The nanobody in this exercise covers a patch of peptide-methionine (R)-S-oxide reductase made of several strands and their neighbouring loops, one rich in proline and glycine. All structures and binding outcomes here are computer predictions, with nothing measured in the lab.

Target: MSGKDQVMDQEAARRSEEEWRHCLLPQAYRVLREHGTERPGSSPLNGEKRAGTYHCAGCGAPLFDSVTKFESGTGWPSFFRPVEGAVATTTDRAHGMVRTEVHCASCHGHLGHVFPDGPPPTGMRFCMNGVALRFEPAPDQPAG

Starting nanobody: EVQLVESGGGLVQAGGSLRLSCVASGIILELFLIAWYRQPPGNERDWVATILNDMTNYADSVKGRFTVSRDNAKNTLYLQMNSLEPEDTATYYCWDFLHNIWGQGTLVTVSS

Predicted complex (target, then binder):
């Protein structure tokens, strides 16, 4: 893919929460902006196996390449490595536990959590809400 | 400026032990995703271990022999390597996952 196909919505980084509420589907807003979690097994991306790129559903930034996706058995789309610089983390101390929250580095939308129980080559599992992602198949992929 | 500096490598006999250190500046190690990798001579870098918060994960080849720990007061990550084998010979690196920052590496040579 050429650099022209890597689209990032630059205005998304400056949107107000009211603007976000108007431009996102309700469940995507709840996850990206309100730190919600989708039900396990609910995302069609759990079964997505085509080569391609997973983008932030809010701002369009590329977040994960399909080559890093793996079956974790958790019911959420799982990846062992993000695109370089694509995500940031915060310590999440909610619900009597300590987890590491993952959000889009560009628009700060909540994506999910990362755990150190993943496979090589990183040992990490980025456990993402599918509604926070938009899949873009790679060029020349067979019809789907 | 963010820097990671590894030390503690050297020559050791098979069956021996070494403790590697990774000293960080410009970041607080407790808050970051840090991993140990190693690069055997003539080969690609291999993942060794990952620490996040106080949870750890290890490559199968080192499980039970290597232990990661962190001293937050010294902003230092440690890799304790026990029961070393010649196959553990490599340059060992610590790596800041999110910023893609590598240390310079420290060489470990395990003689048979």
């Amino acid at each position: 893919m050429s650099g022209k196909d890597q689209v990032m919505d630059q205005e998304a980084a400056r949107r107000s929460e009211e603007e976000w509420r108007h431009c996102l589907l309700p469940q995507a807003y709840r996850v990206l902006r309100e730190h919600g979690t989708e039900r396990p097994g609910s995302s069609p991306l759990n079964g997505e196996k085509r080569a391609g790129t997973y983008h932030c559903a809010g701002c369009g930034a590329p977040l994960f390449d399909s080559v890093t996706k793996f079956e974790s058995g958790t019911g959420w789309p799982s990846f062992f490595r993000p695109v370089e610089g694509a995500v940031a983390t915060t310590t999440d101390r909610a619900h009597g536990m300590v987890r590491t929250e993952v959000h889009c580095a560009s628009c700060h939308g909540h994506l999910g959590h990362v755990f150190p129980d993943g496979p090589p080559p990183t040992g990490m599992r980025f456990c993402m809400n599918g509604v926070a992602l938009r899949f873009e198949p790679a060029p020349d992929q067979p019809a789907g | 400026e963010v820097q990671l500096v590894e030390s503690g490598g050297g020559l050791v006999q098979a069956g021996g032990s070494l403790r590697l250190s990774c000293v960080a500046s410009g970041i607080i190690l407790e808050l970051f995703l840090i991993a140990w990798y190693r690069q055997p001579p003539g080969n690609e870098r291999d993942w060794v271990a990952t620490i996040l918060n106080d949870m750890t994960n290890y490559a199968d080849s080192v499980k039970g022999r290597f232990t990661v720990s962190r001293d937050n007061a010294k902003n230092t990550l440690y890799l304790q390597m026990n029961s070393l084998e010649p196959e553990d010979t490599a340059t060992y690196y610590c790596w800041d996952f999110l910023h893609n920052i590598w240390g310079q590496g420290t060489l470990v040579t395990v003689s048979s």

Residues are numbered sequentially along each chain, not by an antibody scheme. Every swap is made in the nanobody, and each design is compared with the best design so far, initially the starting sequence.

## Design 1: positions 33, 52 and 100

Would you regret ordering leucine 33 to isoleucine, leucine 52 to glycine and asparagine 100 to tyrosine together? Leu33 (CDR1) touches target Val114 and Met124, Leu52 (CDR2) touches target Thr100, Val114 and Pro116, and Asn100 (CDR3) hydrogen-bonds to target Glu84.

Result: Probably; predicted binding gets much worse. No reliable pose emerges, and the blame cannot be divided among the swaps.

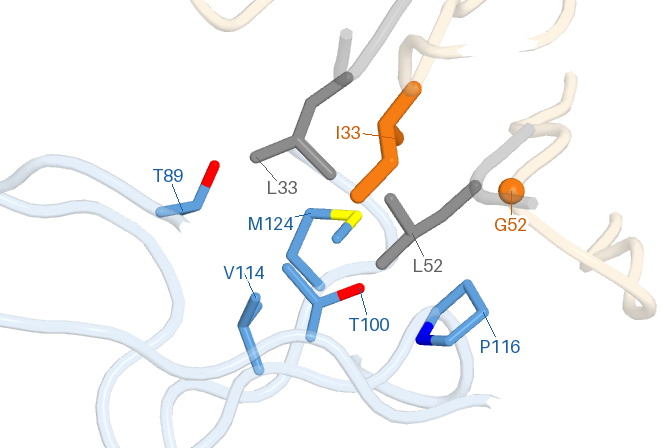
Leucine 33 to isoleucine and leucine 52 to glycine near target Thr100, Val114 and Met124, with old side chains gray, new ones orange and target residues blue. Each close-up shows one of several predicted models, with close polar atoms joined by dashes; the discussion ignores those that don't recur across predictions.

## Design 2: positions 53, 57 and 98

Would asparagine 53 to tryptophan, asparagine 57 to leucine and leucine 98 to threonine be preferred? In CDR2, Asn53 touches target Val98 and hydrogen-bonds to target Thr100, while Asn57 hydrogen-bonds to the target backbone at Pro116, Gly118 and Gly123. Leu98 (CDR3) touches target Thr89.

Result: No, the starting design is predicted to bind far better. The variant's placement is uncertain. Leucine cannot replace Asn57's side-chain hydrogen bonds, though any of the swaps may contribute.

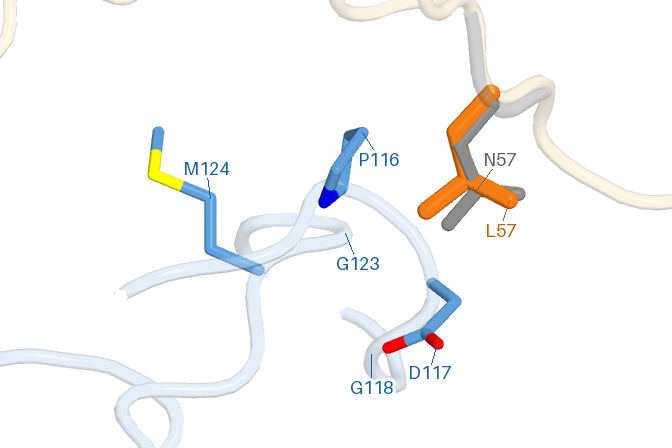
Asparagine 57 to leucine, overlaid on the earlier pose near target Pro116, Gly118 and Gly123.

## Design 3: position 53

Would asparagine 53 to tyrosine be expected to raise or lower binding? Asn53 sits against target Val98 and hydrogen-bonds to target Thr100.

Result: Lower it sharply, the prediction says, leaving no dependable pose. A bulky ring probably cannot reproduce the short amide's hydrogen bond.

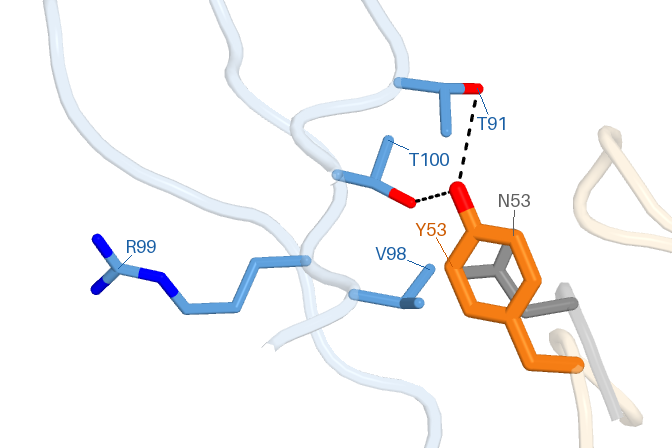
Asparagine 53 to tyrosine near target Val98 and Thr100.

## Design 4: position 55

Is methionine 55 to phenylalanine an order you would regret? This CDR2 methionine rests on target Pro116.

Result: Probably; modelled binding falls steeply, and the complex is poorly defined. Aromatic rings often stack well on proline, but this spot may need methionine's flexibility.

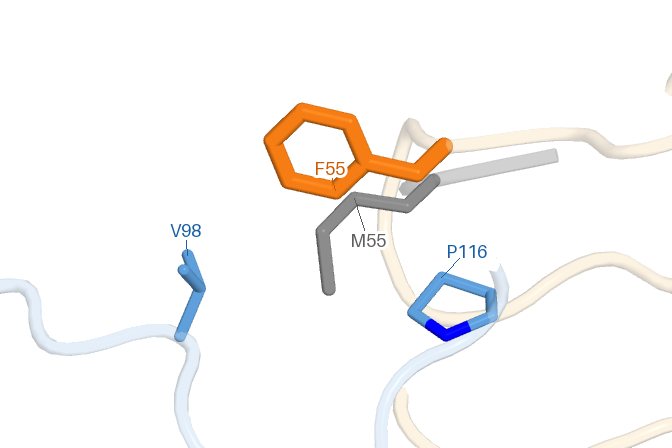
Methionine 55 to phenylalanine near target Val98 and Pro116.

## Design 5: position 33

Would leucine 33 to serine be preferred for engaging the target? Leu33 lies against target Val114 and Met124.

Result: No, the starting design has much better predicted binding. The variant finds no settled position, plausibly because small, polar serine leaves those hydrophobic residues uncovered.

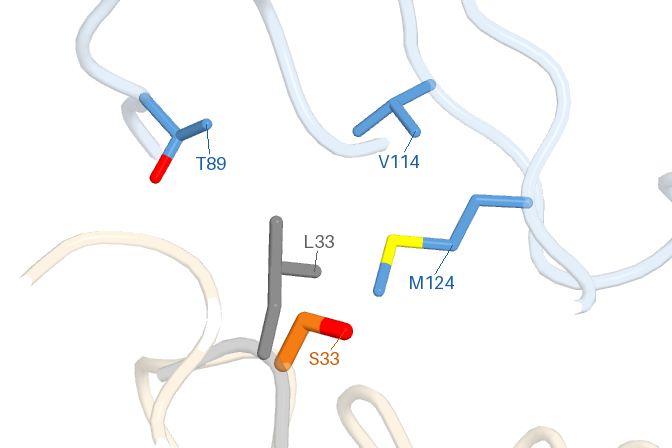
Leucine 33 to serine, overlaid on the earlier pose near target Val114 and Met124.

## Design 6: position 53

Should asparagine 53 to lysine raise or lower predicted binding? Asn53's partners are again target Val98 and Thr100.

Result: Lower it greatly, by prediction, with no trustworthy pose. Lysine can donate hydrogen bonds, but like tyrosine it may reach too far to serve target Thr100.

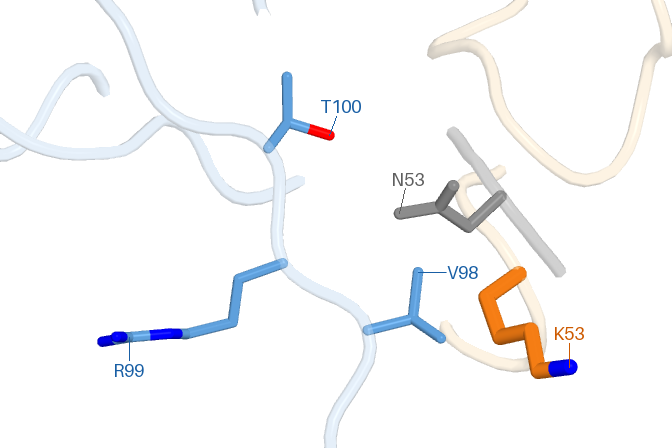
Asparagine 53 to lysine near target Val98, Arg99 and Thr100.

## Design 7: positions 28, 52 and 100

Would you regret isoleucine 28 to serine, leucine 52 to valine and asparagine 100 to aspartate? Ile28 (CDR1) has no lasting target contact, Leu52 meets target Thr100, Val114 and Pro116, and Asn100 hydrogen-bonds to target Glu84.

Result: Probably; predicted binding gets worse, and the pose is unresolved. Aspartate might repel target Glu84, but this design cannot single out one swap.

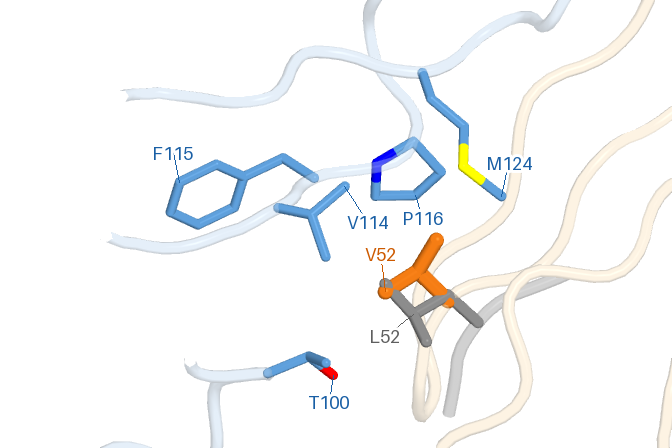
Leucine 52 to valine near target Thr100, Val114 and Pro116.

## Design 8: positions 50, 52 and 57

Would threonine 50 to asparagine, leucine 52 to threonine and asparagine 57 to phenylalanine be preferred? Thr50 (CDR2) hydrogen-bonds to the backbone of target Thr122 and touches target Met124. Leu52 and Asn57 both meet target Pro116, with Asn57 also bonding to that loop's backbone.

Result: No, the starting design is computed to bind far better. No convincing complex forms. Losing Asn57's amide is again a suspect, though only one of several.

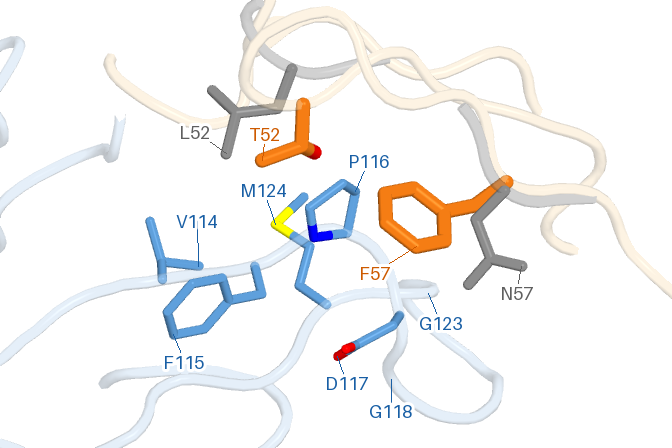
Asparagine 57 to phenylalanine and leucine 52 to threonine, overlaid on the earlier pose near target Val114, Pro116 and Gly123.

## Design 9: position 52

Would leucine 52 to glycine, by itself, be expected to raise or lower binding? Leu52 nestles among target Thr100, Val114 and Pro116.

Result: Lower it heavily, according to the model, which cannot place the nanobody reliably. Removing the side chain probably leaves a gap and loosens CDR2. This swap could account for the outcome of Design 1.

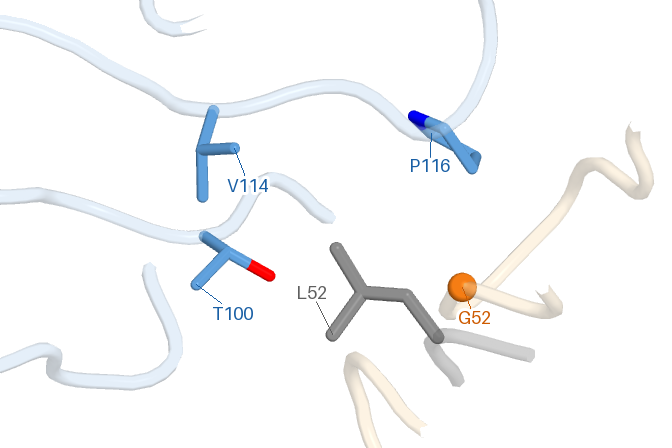
Leucine 52 to glycine near target Thr100, Val114 and Pro116.

## Design 10: position 52

Is leucine 52 to histidine a swap you would regret? Leucine's target neighbours are still Thr100, Val114 and Pro116.

Result: Probably; expected binding is far worse, with no firm pose. A flat, polar ring seems a poor match for this largely hydrophobic spot.

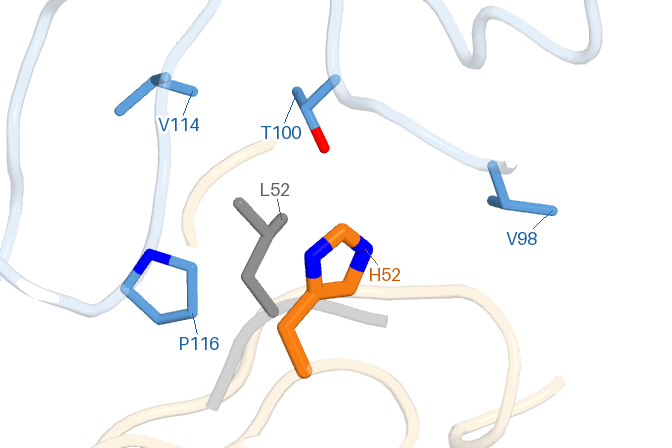
Leucine 52 to histidine near target Thr100, Val114 and Pro116.

## Design 11: position 50

Would threonine 50 to serine be preferred? Thr50 bonds to the backbone of target Thr122 and leans on target Met124.

Result: No, the starting design is predicted to bind much better. The variant's pose is uncertain. Serine keeps the hydroxyl, so threonine's methyl group may matter for packing or for orienting the hydrogen bond.

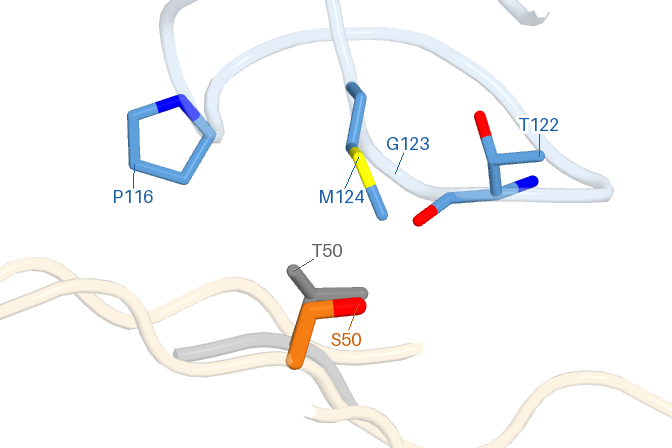
Threonine 50 to serine, overlaid on the earlier pose near target Thr122 and Met124.

## Design 12: positions 32, 56 and 97

Would phenylalanine 32 to leucine, threonine 56 to histidine and phenylalanine 97 to valine raise or lower modelled binding? Phe32 (CDR1) has no lasting target contact, Thr56 (CDR2) grazes target Pro116, and Phe97 (CDR3) touches target Pro82, Met124 and Phe126.

Result: Raise it, the model predicts. All three swaps carry forward into the best design so far. Leu32 and His56 engage the target as little as their predecessors, and Val97 retains only target Met124. Nanobody Trp95 now meets target Arg81 and Thr122, Leu98 gains a backbone-to-backbone hydrogen bond with target Gly85, and Asn100 loses its bond to target Glu84. The smaller valine may let CDR3 settle differently, but its effect is not isolated.

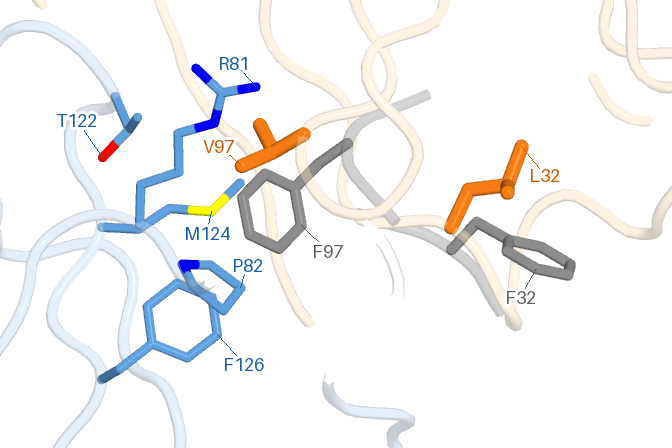
Phenylalanine 97 to valine and phenylalanine 32 to leucine, with target Arg81, Pro82, Met124 and Phe126.

## Design 13: position 52

Would you regret ordering leucine 52 to tyrosine? Leu52 now contacts target Thr100, Val114, Phe115 and Pro116.

Result: Probably; predicted binding drops far below the best design so far, without a credible pose. As with histidine, the ring may not fit.

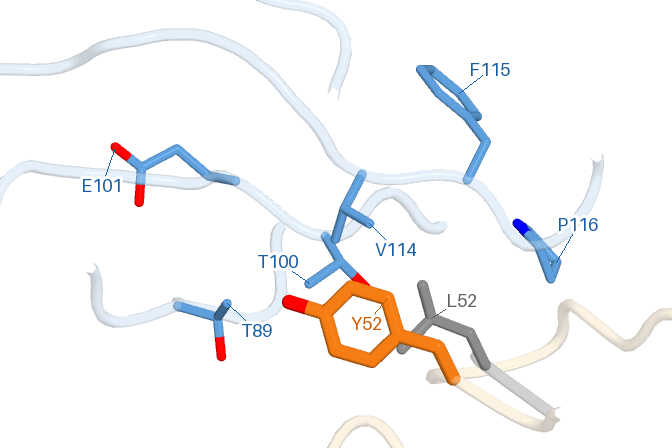
Leucine 52 to tyrosine, overlaid on the earlier pose near target Thr100, Val114, Phe115 and Pro116.

## Design 14: position 56

Would histidine 56 to threonine, restoring the original residue, be preferred? His56 only brushes target Pro116.

Result: Yes, it is predicted to bind better and becomes the best design so far. Thr56 also just brushes that proline, so its own contacts do not explain the gain. Elsewhere, nanobody Leu33 picks up target Thr89, and Val97 picks up target Pro82. Design 12's gain evidently rests on the swaps at 32 and 97, singly or together.

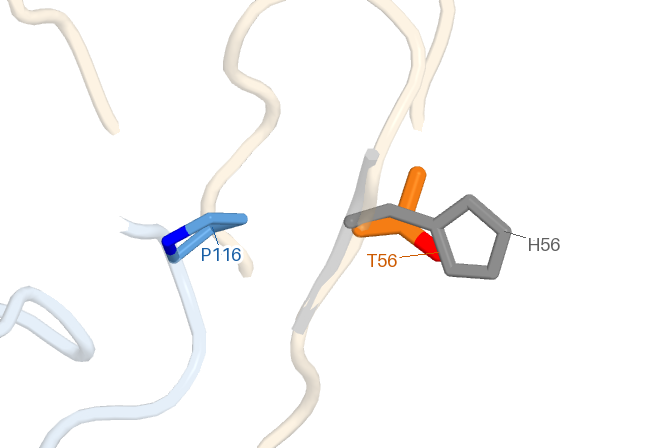
Histidine 56 to threonine beside target Pro116.

## Design 15: position 52

Would leucine 52 to valine be expected to raise or lower binding? In the best design so far, Leu52 touches target Val114, Phe115 and Pro116.

Result: Raise it, in the prediction, and the swap is kept. Val52 contacts target Thr100, Val114 and Pro116, while nanobody Val97 shifts from target Pro82 to Arg81. Compact valine probably fills the space that glycine leaves empty, without a ring's bulk. Its different showing in Design 7 could reflect the accompanying swaps or the earlier background.

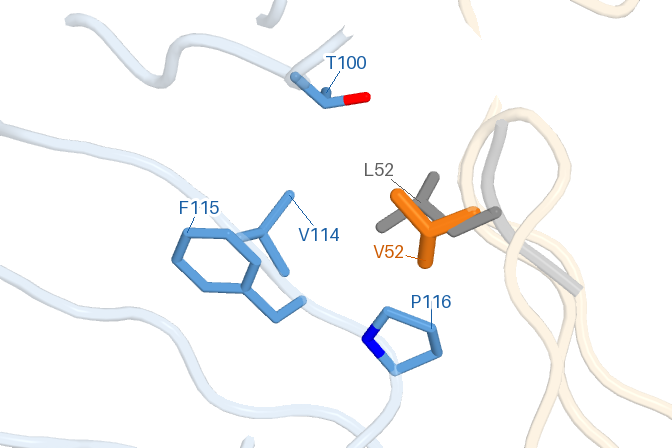
Leucine 52 to valine near target Thr100, Val114, Phe115 and Pro116.

## The overall best

Design 15 has a confidently modelled interface and far better predicted binding than the start. It carries phenylalanine 32 to leucine, leucine 52 to valine and phenylalanine 97 to valine.

Final nanobody: EVQLVESGGGLVQAGGSLRLSCVASGIILELLLIAWYRQPPGNERDWVATIVNDMTNYADSVKGRFTVSRDNAKNTLYLQMNSLEPEDTATYYCWDVLHNIWGQGTLVTVSS

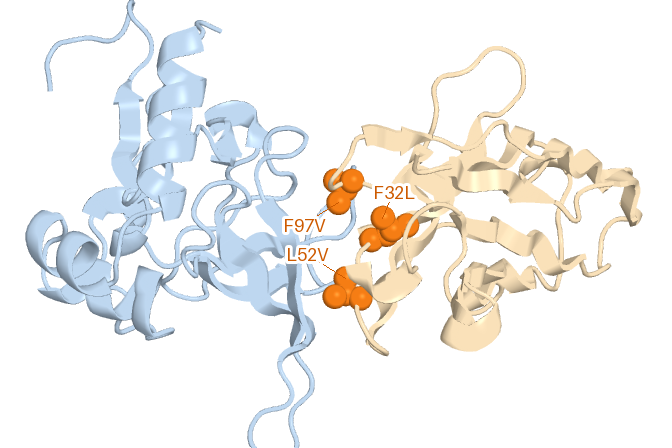
The final complex, with the target pale blue, the nanobody pale orange and the changed side chains as orange spheres.

## What this target wants

The predictions favor aliphatic side chains over the target's hydrophobic patch: nanobody Leu33 on Val114 and Met124, Val52 between Val114 and Pro116, and flexible Met55 on Pro116.

They also favor short polar side chains: nanobody Thr50 bonding to the backbone of target Thr122, Asn53 to target Thr100, and Asn57 to the target backbone at Pro116, Gly118 and Gly123. Framework Tyr37 and Trp47, never varied, grip the same loop at target Pro121 and Thr122. Asn57 was replaced only in combinations, so its importance is less certain.

In CDR3, the favored arrangement puts Trp95 and Val97 against target Arg81 and Leu98 against target Phe126, with Val97 tested only alongside Leu32.

On these predictions, avoid rings at nanobody positions 52, 53 and 55, lysine at 53, glycine at 52 and serine at 33 or 50, and choose threonine over histidine at 56.